Scientist: The site on this PRC-barrel domain-containing protein from Saccharothrix poses a problem of mixed charge. Several glutamates lie near an arginine and loops with exposed backbone, and a binder has to repay each polar group it buries for the water it displaces.

The target sequence is: MDRTDLLYDCDLLDRHGERVGPVEELWLDGGRPLWAGVRTDNATTLVPIRGAQVRDRRLVVPVDKSEIEEAPRIGAELSEVEHVELHDHYGLTVPRQRLVRHERR

The starting antibody Fv is: VH: QVQLVQSGAEVKKPGSSVKVSCKASGYTLTSYLISWVRQAPGQGLEWMGRIDPIDGTTNYAQKFQGRVTITADKSTSTAYMELSSLRSEDTAVYYCARSPIIKGKGGRMKYWGQGTTVTVSS VL: QSVLTQPPSASGTPGQRVTISCSGSSSNIGAFAVNWYQQLPGTAPKLLIYDNNKRSRGVPDRFSGSKSGTSASLAISGLQSEDEADYYCAAQDDSLGEIVFGGGIKLTVL

Predicted structure:
């Protein structure tokens, strides 16, 4: 059973249970699905999901919705600059390899 | 360290124009919106408009429609606000501020420039 | 004048609690989050409270925000002399398509 595909059925919630949006994309850090893409208004943002908990199709992440809303805009492809800014925003170490969009199926 | 650094004070005559610059550093200009807010002496804050630097799309407050032009230059990481047909009541401190791109959150301006004093007098 | 209405001034003595009000409408405070700015003389505004009740980094717990209907409040407990400043509420307004501010409240600490 591929647990990665099950994440696409989830709504992403912040640490306080506030809804951010449905998981539309997953991005892999070293082959692990450690980022979820959600669309908010006219923009796509990536949310770190390391340490997230899943219950009843809810993916509860350990960050605040306000922090997600302040995140830098990313384009359709994650540029080198966007990659660095995204990690800096969440206070995370920039991985040696860029994040890879998960191909569903 | 996100910084917005604005151009220096200006003294202008009525009927002229002023163009204030706002240089962004510590982040990529196109990752966020830039708003312009002014404050006349002894008065409150007044939102003038904003720009999305990725494509140059602007939104102006109705009060300034037709007199304000907001632009952005991605290559120099600089936004500009130009106000034309200046009058004495345009004497104010002009601020740039960074806004999130999320709809409905534009009033959350975490980073501000230091302000640019524009004085309009004959 | 300003789309959001604030009384022009408020005062308190050190150690007291002061509440600063902001009145709007269904097109702004009723629909969108309220942010609060503190402005010391000669400086740019500083984001104090965002999303109605969340404190910016470094803002003491004695500052709190709340919203009910079309009105918002900023409360300052344990008032200190350095809290003497101008305070502005702000929100998006859907009817105008703009960001709107209150007229500002000058807080005096006696």
């Amino acid at each position: 059973m591929d647990r990665t595909d099950l994440l696409y059925d989830c709504d992403l919630l912040d640490r306080h249970g506030e809804r951010v949006g449905p998981v539309e994309e997953l991005w892999l850090d070293g082959g692990r699905p450690l980022w979820a893409g959600v669309r908010t208004d006219n923009a796509t943002t990536l949310v770190p999901i390391r340490g997230a908990q899943v219950r009843d199709r809810r993916l509860v992440v350990p960050v605040d919705k306000s922090e997600i809303e302040e995140a830098p805009r990313i384009g359709a492809e994650l540029s080198e600059v966007e990659h660095v800014e995204l990690h800096d925003h969440y206070g995370l170490t920039v991985p040696r390899q860029r994040l890879v969009r998960h191909e569903r199926r | 360290q996100v910084q917005l650094v604005q151009s220096g004070a200006e003294v202008k005559k009525p009927g002229s124009s002023v163009k204030v610059s706002c240089k962004a550093s510590g982040y990529t200009l196109t990752s966020y919106l830039i708003s312009w807010v002014r404050q006349a002496p002894g008065q409150g804050l007044e939102w003038m408009g904003r720009i999305d630097p990725i494509d140059g799309t602007t939104n102006y407050a109705q009060k300034f429609q037709g007199r304000v032009t907001i632009t952005a230059d991605k290559s120099t990481s600089t936004a500009y606000m130009e106000l034309s047909s200046l009058r004495s009541e345009d004497t104010a401190v002009y601020y740039c501020a960074r806004s999130p791109i999320i709809k409905g959150k534009g009033g959350r301006m975490k980073y501000w420039g230091q302000g640019t004093t524009v004085t309009v007098s004959s | 004048q300003s789309v959001l209405t604030q009384p022009p001034s408020a005062s308190g003595t050190p150690g007291q609690r002061v509440t600063i009000s902001c009145s709007g409408s269904s097109s702004n405070i009723g629909a969108f989050a309220v942010n609060w700015y503190q402005q010391l003389p000669g400086t740019a505004p500083k984001l104090l409270i965002y999303d109605n009740n969340k404190r910016s980094r470094g803002v003491p717990d004695r500052f709190s925000g709340s919203k009910s209907g079309t009105s918002a409040s900023l409360a300052i407990s344990g008032l200190q002399s350095e809290d003497e400043a101008d305070y502005y509420c702000a929100a998006q307004d859907d009817s105008l398509g703009e960001i709107v501010f209150g007229g500002g409240i000058k807080l005096t600490v006696l």

Colleague: All the structures and binding outcomes here are computed, not measured. Numbering is sequential along each chain. I mark binder residues VH or VL, and unmarked ones belong to the target.

Scientist: Does swapping VH tyrosine 32 to histidine, in CDR-H1, weaken the interaction?

Colleague: Yes, it is predicted to weaken it greatly. VH Tyr32 hydrogen-bonds to the backbone of the target's Glu70 and lies against Glu70, Ala71 and Pro72. The mutant has no reliable placement on the target. Histidine is shorter and may not reach that backbone, so the starting design remains the current lead.

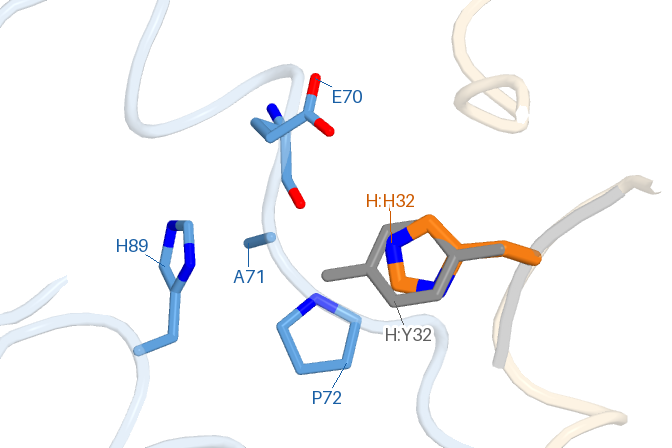
VH tyrosine 32 to histidine is laid onto the earlier pose, with the old side chain gray, the new one orange, and target Glu70, Ala71, Pro72 and His89 blue. Each close-up shows one of several predicted models, with close polar atoms joined by dashes; a bond that most other predictions lack is treated as absent in the text.

Scientist: Is VH aspartate 52 to phenylalanine, in CDR-H2, bad news for binding?

Colleague: Yes, predicted binding suffers badly. VH Asp52 forms a salt bridge with the target's Arg73, and the mutant's binding position is uncertain. Phenylalanine removes the countercharge and adds bulk, either of which could be responsible.

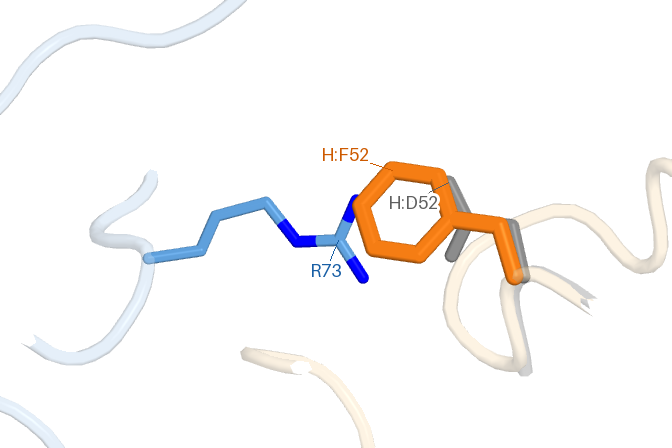
VH aspartate 52 to phenylalanine is laid onto the earlier pose beside target Arg73.

Scientist: Tell me how VH lysine 110 to arginine, in CDR-H3, alters the interaction.

Colleague: It leaves the predicted interaction about the same. VH Lys110 only grazes Glu70, whereas arginine makes a salt bridge to it. However, VH Arg98 loses its own bridge to that glutamate, so the gain and loss may cancel. The swap is not kept.

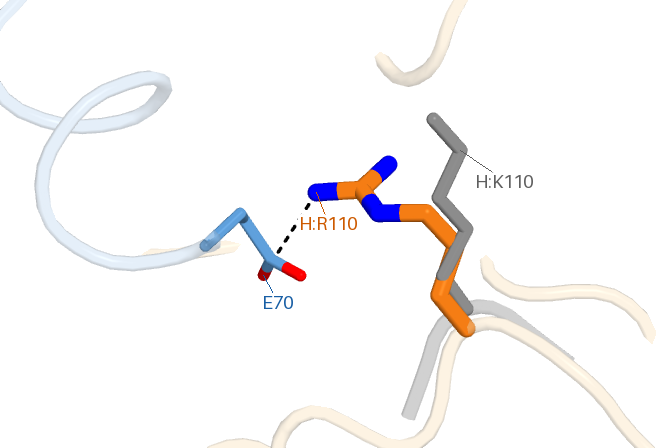
VH lysine 110 to arginine is shown with target Glu70.

Scientist: Does VH tyrosine 27 to asparagine, in CDR-H1, disrupt association?

Colleague: Yes, modelled association is severely disrupted, with no dependable bound arrangement. VH Tyr27 hardly meets Glu85, so its target contacts don't explain the loss. The ring might support the shape of its own loop.

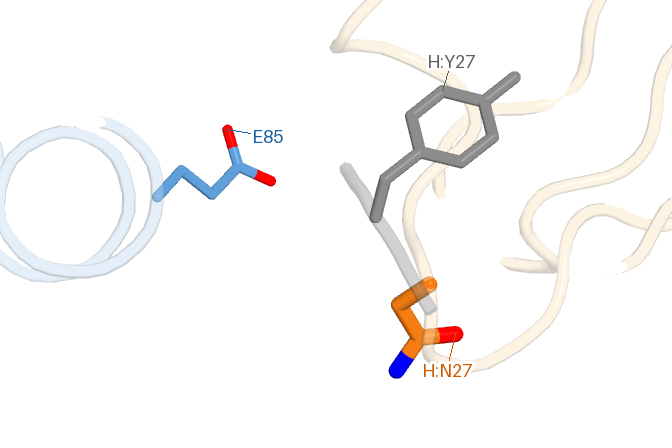
VH tyrosine 27 to asparagine is laid onto the earlier pose near target Glu85.

Scientist: Would VH tyrosine 27 to methionine, with VH lysine 105 to arginine in CDR-H3, help or hurt?

Colleague: Hurt, and heavily, in the prediction. In the current lead VH Tyr27 skims Glu85 and VH Lys105 forms a salt bridge with Glu69. Arginine keeps the charge, but the mutant's contacts are too uncertain to read, and neither swap can be singled out.

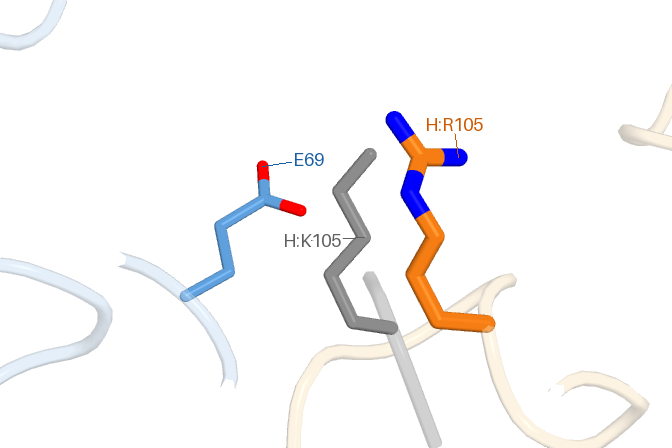
VH lysine 105 to arginine is shown with target Glu69.

Scientist: Does VH threonine 30 to tryptophan, again with VH lysine 105 to arginine, weaken the interaction?

Colleague: Yes, the computed interaction is far weaker, and no clear binding mode emerges. VH Thr30, in CDR-H1, hydrogen-bonds through its backbone to Arg73, and a bulky indole could disturb that. Both paired mutants also alter the lysine facing Glu69, which raises suspicion of the arginine without isolating it.

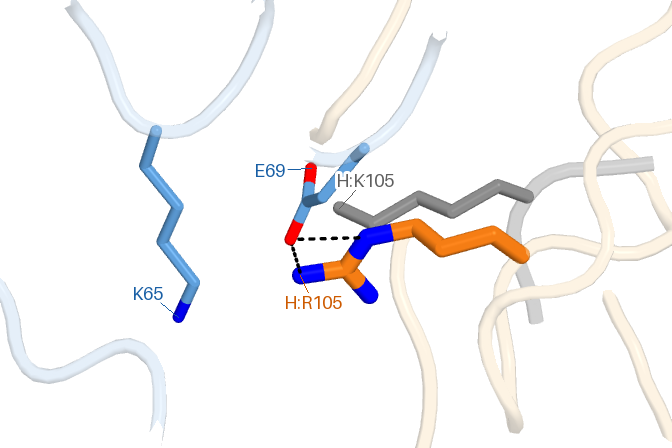
VH lysine 105 to arginine is shown with target Lys65 and Glu69.

Scientist: Is VH isoleucine 101 to tyrosine, plus VH isoleucine 102 to glycine, bad news?

Colleague: Yes, expected binding falls steeply. Within CDR-H3, VH Ile101 rests against Ala43 and Arg73, and VH Ile102 against Glu69. The mutant cannot be placed with confidence. One swap adds bulk while the other removes a side chain and frees the backbone, and this pair alone cannot separate them.

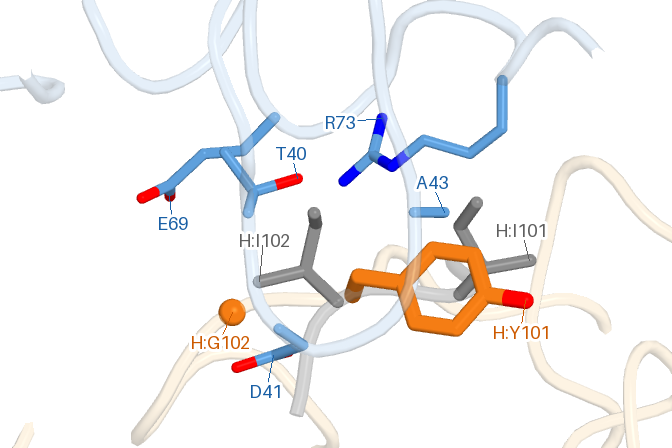
VH isoleucine 101 to tyrosine and isoleucine 102 to glycine are shown with target Thr40, Asp41, Ala43, Glu69 and Arg73.

Scientist: How does VH serine 31 to asparagine, with VH isoleucine 101 to leucine, alter the interaction?

Colleague: The predicted interaction is greatly diminished, and its geometry is unresolved. VH Ser31, in CDR-H1, sits against Pro72, pairs backbone to backbone with Arg73 and hydrogen-bonds to Glu85. Asparagine may crowd that close fit, though leucine also reshapes the surface offered to Ala43 and Arg73.

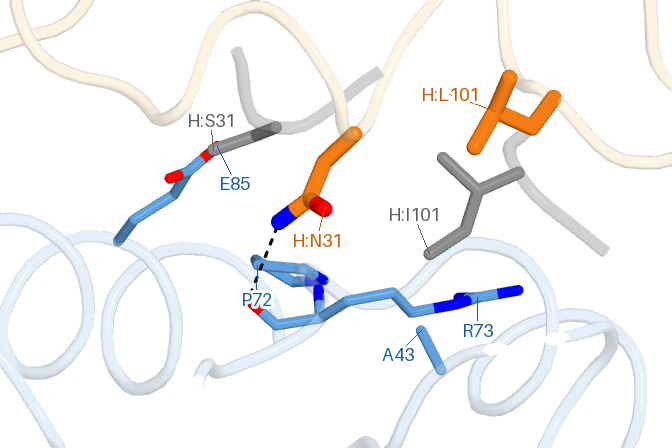
VH serine 31 to asparagine and isoleucine 101 to leucine are shown with target Ala43, Pro72, Arg73 and Glu85.

Scientist: Does VH lysine 105 to histidine disrupt association?

Colleague: Yes, predicted association is badly disrupted, leaving no trustworthy structure. Histidine is shorter and mostly neutral, so it is unlikely to keep the salt bridge to Glu69. With the rest of the interface as it stands, that bridge may be hard to spare.

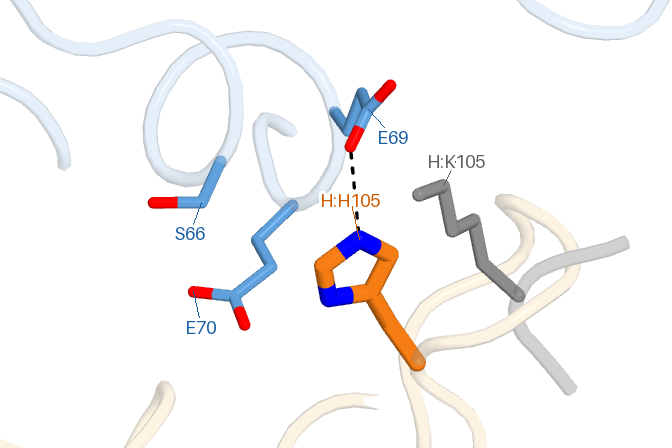
VH lysine 105 to histidine is shown with target Ser66, Glu69 and Glu70.

Scientist: Would VH isoleucine 101 to glutamine help or hurt?

Colleague: It is predicted to hurt a great deal, and where the mutant sits is unclear. A flexible, polar amide probably replaces isoleucine poorly against the methyl group of Ala43 and the side chain of Arg73.

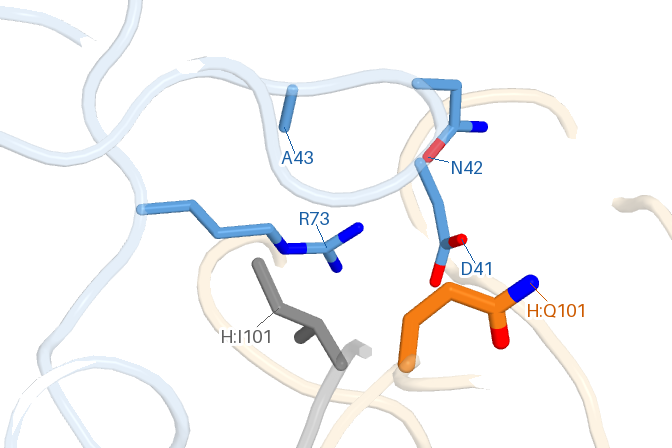
VH isoleucine 101 to glutamine is shown with target Asp41, Asn42, Ala43 and Arg73.

Scientist: Does VH isoleucine 101 to tyrosine, alone, weaken the interaction?

Colleague: No, the predicted interaction tightens, and this becomes the current lead. VH Tyr101 keeps the packing against Ala43 and Arg73, and both it and VH Lys103 gain backbone hydrogen bonds to Asn42. The broad ring may seat CDR-H3 better against that target loop. This also points to VH Gly102 as the trouble in the earlier pair.

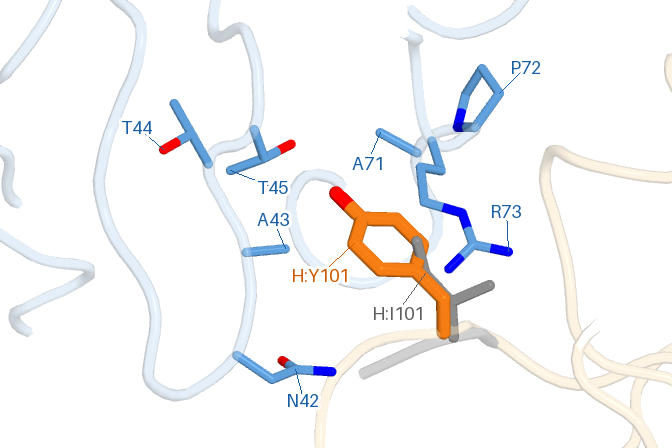
VH isoleucine 101 to tyrosine is shown with target residues including Asn42, Ala43, Pro72 and Arg73.

Scientist: Is VH tyrosine 32 to lysine bad news for binding?

Colleague: Yes, computed binding suffers greatly, with no settled placement. Positive charge might seem suited to this acidic site, but lysine probably cannot reproduce both the tyrosine's hydrogen bond to the Glu70 backbone and its flat contact with Ala71 and Pro72.

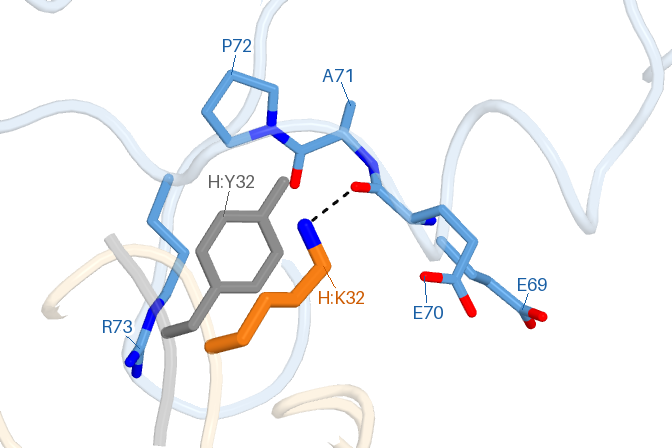
VH tyrosine 32 to lysine is shown with target Glu69 through Arg73.

Scientist: Tell me how VH lysine 110 to arginine alters the interaction in the current lead.

Colleague: The predicted interaction is enhanced, and the swap is carried forward. A glancing contact with Glu70 becomes packing plus a salt bridge. This time no other contact is lost, which may be why a previously neutral swap now pays.

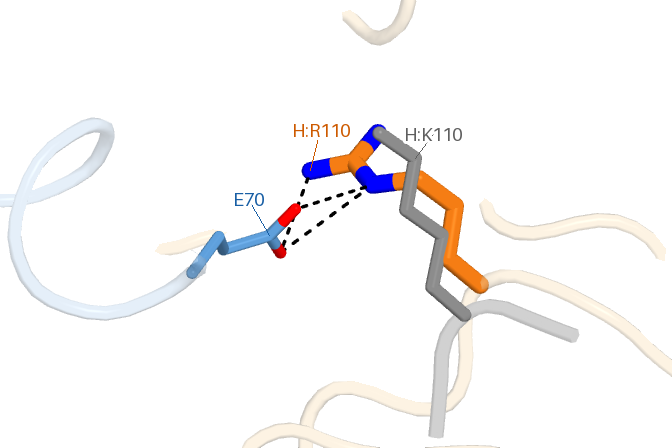
VH lysine 110 to arginine is shown beside target Glu70.

Scientist: Does VH tyrosine 32 to arginine, with VH lysine 103 to glutamate in CDR-H3, disrupt association?

Colleague: Yes, modelled association is strongly disrupted. VH Arg32 keeps the Glu70 backbone bond and the Pro72 contact, loses Ala71 and forms a salt bridge with Glu85. Where VH Lys103 lies against Asp41 and Asn42 and makes a backbone bond to Asn42, glutamate merely brushes Asp41. VH Tyr101 loses its bond to Asn42 too. Repulsion from Asp41 is plausible, but two things change at once.

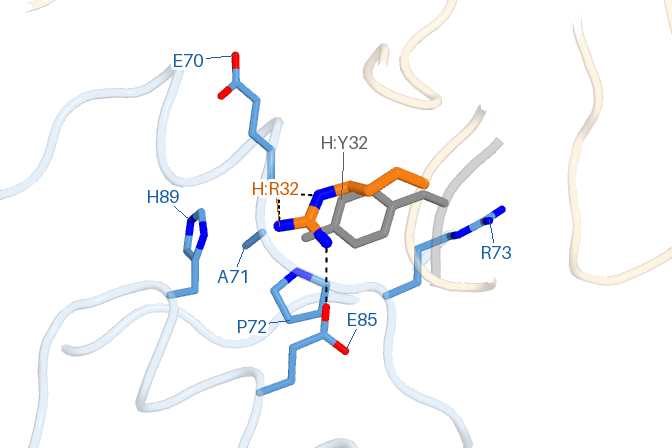
VH tyrosine 32 to arginine is shown with target Glu70 through Arg73, Glu85 and His89.

Scientist: Would VL tyrosine 50 to serine, in the framework, help or hurt?

Colleague: Neither, really, as predicted binding is about level. VL Tyr50 leans on the target's Ser66, while serine makes no lasting contact. That packing appears dispensable, and the current lead stays.

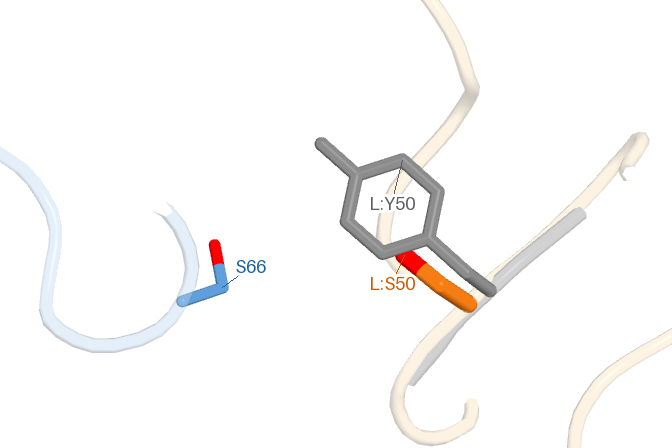
VL tyrosine 50 to serine is shown with target Ser66.

Scientist: Does VH tyrosine 32 to arginine, alone, weaken the interaction?

Colleague: No, the predicted interaction is essentially unaffected, and tyrosine stays. Arginine, long and flat-ended, preserves the Glu70 backbone bond and Pro72 packing. Its new salt bridge to Glu85 and hydrogen bond to His89 may offset losing Ala71 and the contact between VH Lys103 and Asp41. That implicates VH Glu103 in the paired mutant's decline.

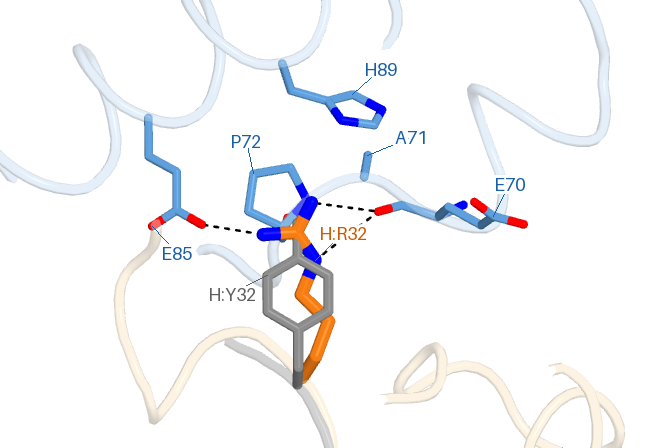
VH tyrosine 32 to arginine is shown with target Glu70, Ala71, Pro72, Glu85 and His89.

Scientist: Is VH isoleucine 54 to leucine in CDR-H2, with VH lysine 105 to histidine, bad news?

Colleague: No, good news: predicted binding rises, and both swaps join the current lead. VH Leu54 rests against Arg73 as isoleucine does. VH His105 stays against Glu69, trading the salt bridge for a hydrogen bond, and VH Tyr101 gains contact with Pro72. Histidine fares badly in the starting design, so its surroundings seem to matter, but neither swap can take the credit alone.

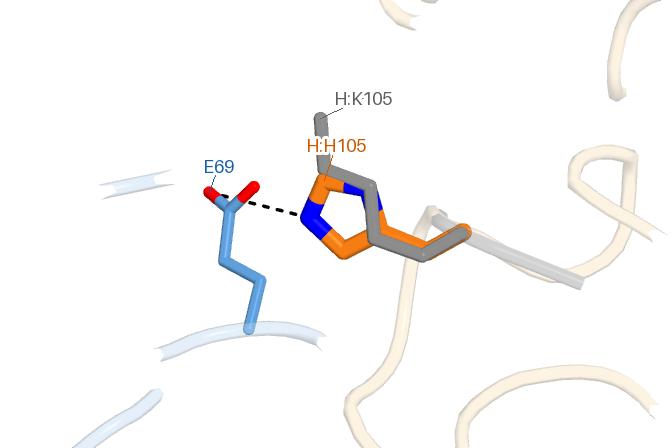
VH lysine 105 to histidine is shown beside target Glu69.

Scientist: How does VH proline 100 to valine, with VH tyrosine 101 to valine, alter the interaction?

Colleague: The computed interaction is sharply diminished. VH Val100 retains proline's contact with Glu70, but VH Val101 keeps only Arg73, losing Asn42, Ala43 and Pro72. VH Lys103 lets go of Asn42, and VH Arg108 loses its bond to the Ser66 backbone, although VL Tyr50 gains contact with Ser66. Losing the aromatic ring, proline's rigidity or both may unseat CDR-H3.

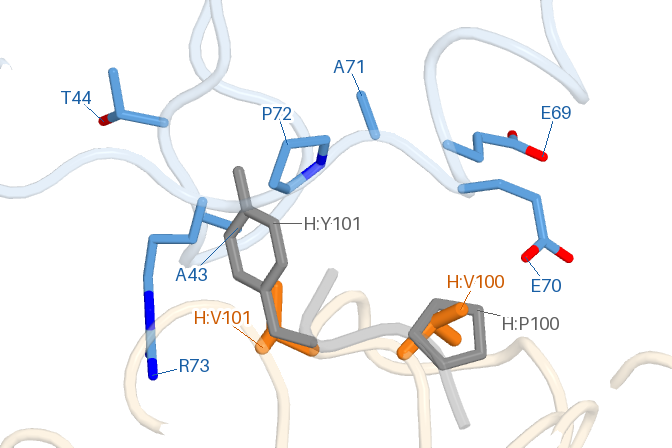
VH proline 100 to valine and tyrosine 101 to valine are shown with target residues including Ala43, Glu70, Pro72 and Arg73.

Scientist: Which design is best overall?

Colleague: The one carrying VH Leu54, VH Tyr101, VH His105 and VH Arg110, with VL unchanged. It is predicted to bind far better than the start, through a confidently modelled interface.

Its sequence is: VH: QVQLVQSGAEVKKPGSSVKVSCKASGYTLTSYLISWVRQAPGQGLEWMGRIDPLDGTTNYAQKFQGRVTITADKSTSTAYMELSSLRSEDTAVYYCARSPYIKGHGGRMRYWGQGTTVTVSS VL: QSVLTQPPSASGTPGQRVTISCSGSSSNIGAFAVNWYQQLPGTAPKLLIYDNNKRSRGVPDRFSGSKSGTSASLAISGLQSEDEADYYCAAQDDSLGEIVFGGGIKLTVL

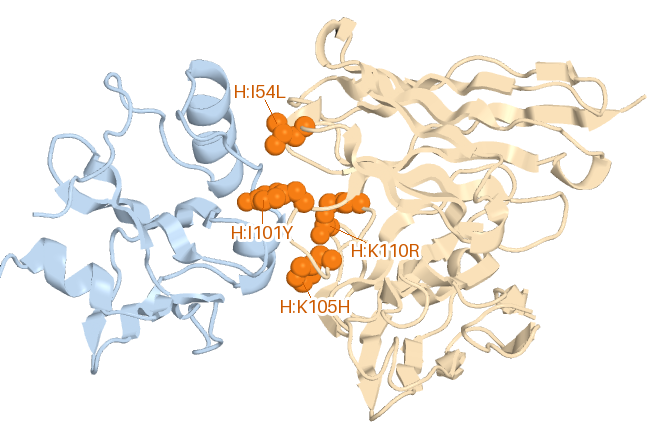
The whole final complex shows the target in pale blue, the binder in pale orange, and side chains that differ from the start as orange spheres.

Scientist: What does this target want from a binder?

Colleague: The predictions favor an interface carried by the VH loops, with charges matched locally. VH Arg108 pairs with Glu69 and Glu70, VH Arg110 with Glu70, and VH Asp52 with Arg73, which also meets aliphatic VH Leu54. Small hydroxyl residues, VH Thr28 and VH Ser31, bond to Glu85. VH position 32 needs to reach the Glu70 backbone while covering Pro72, as tyrosine and arginine do. In CDR-H3, the favored arrangement has aromatic VH Tyr101 across Ala43, Pro72 and Arg73, hydrophobic VH Ile102 beside it, and a polar partner for Glu69 at VH position 105, whose best identity depends on context.

The predictions argue against histidine or lysine at VH position 32, phenylalanine at VH 52, glutamine at VH 101, glycine at VH 102 and glutamate at VH 103. They also favor keeping VH Tyr27, however little of the target it touches.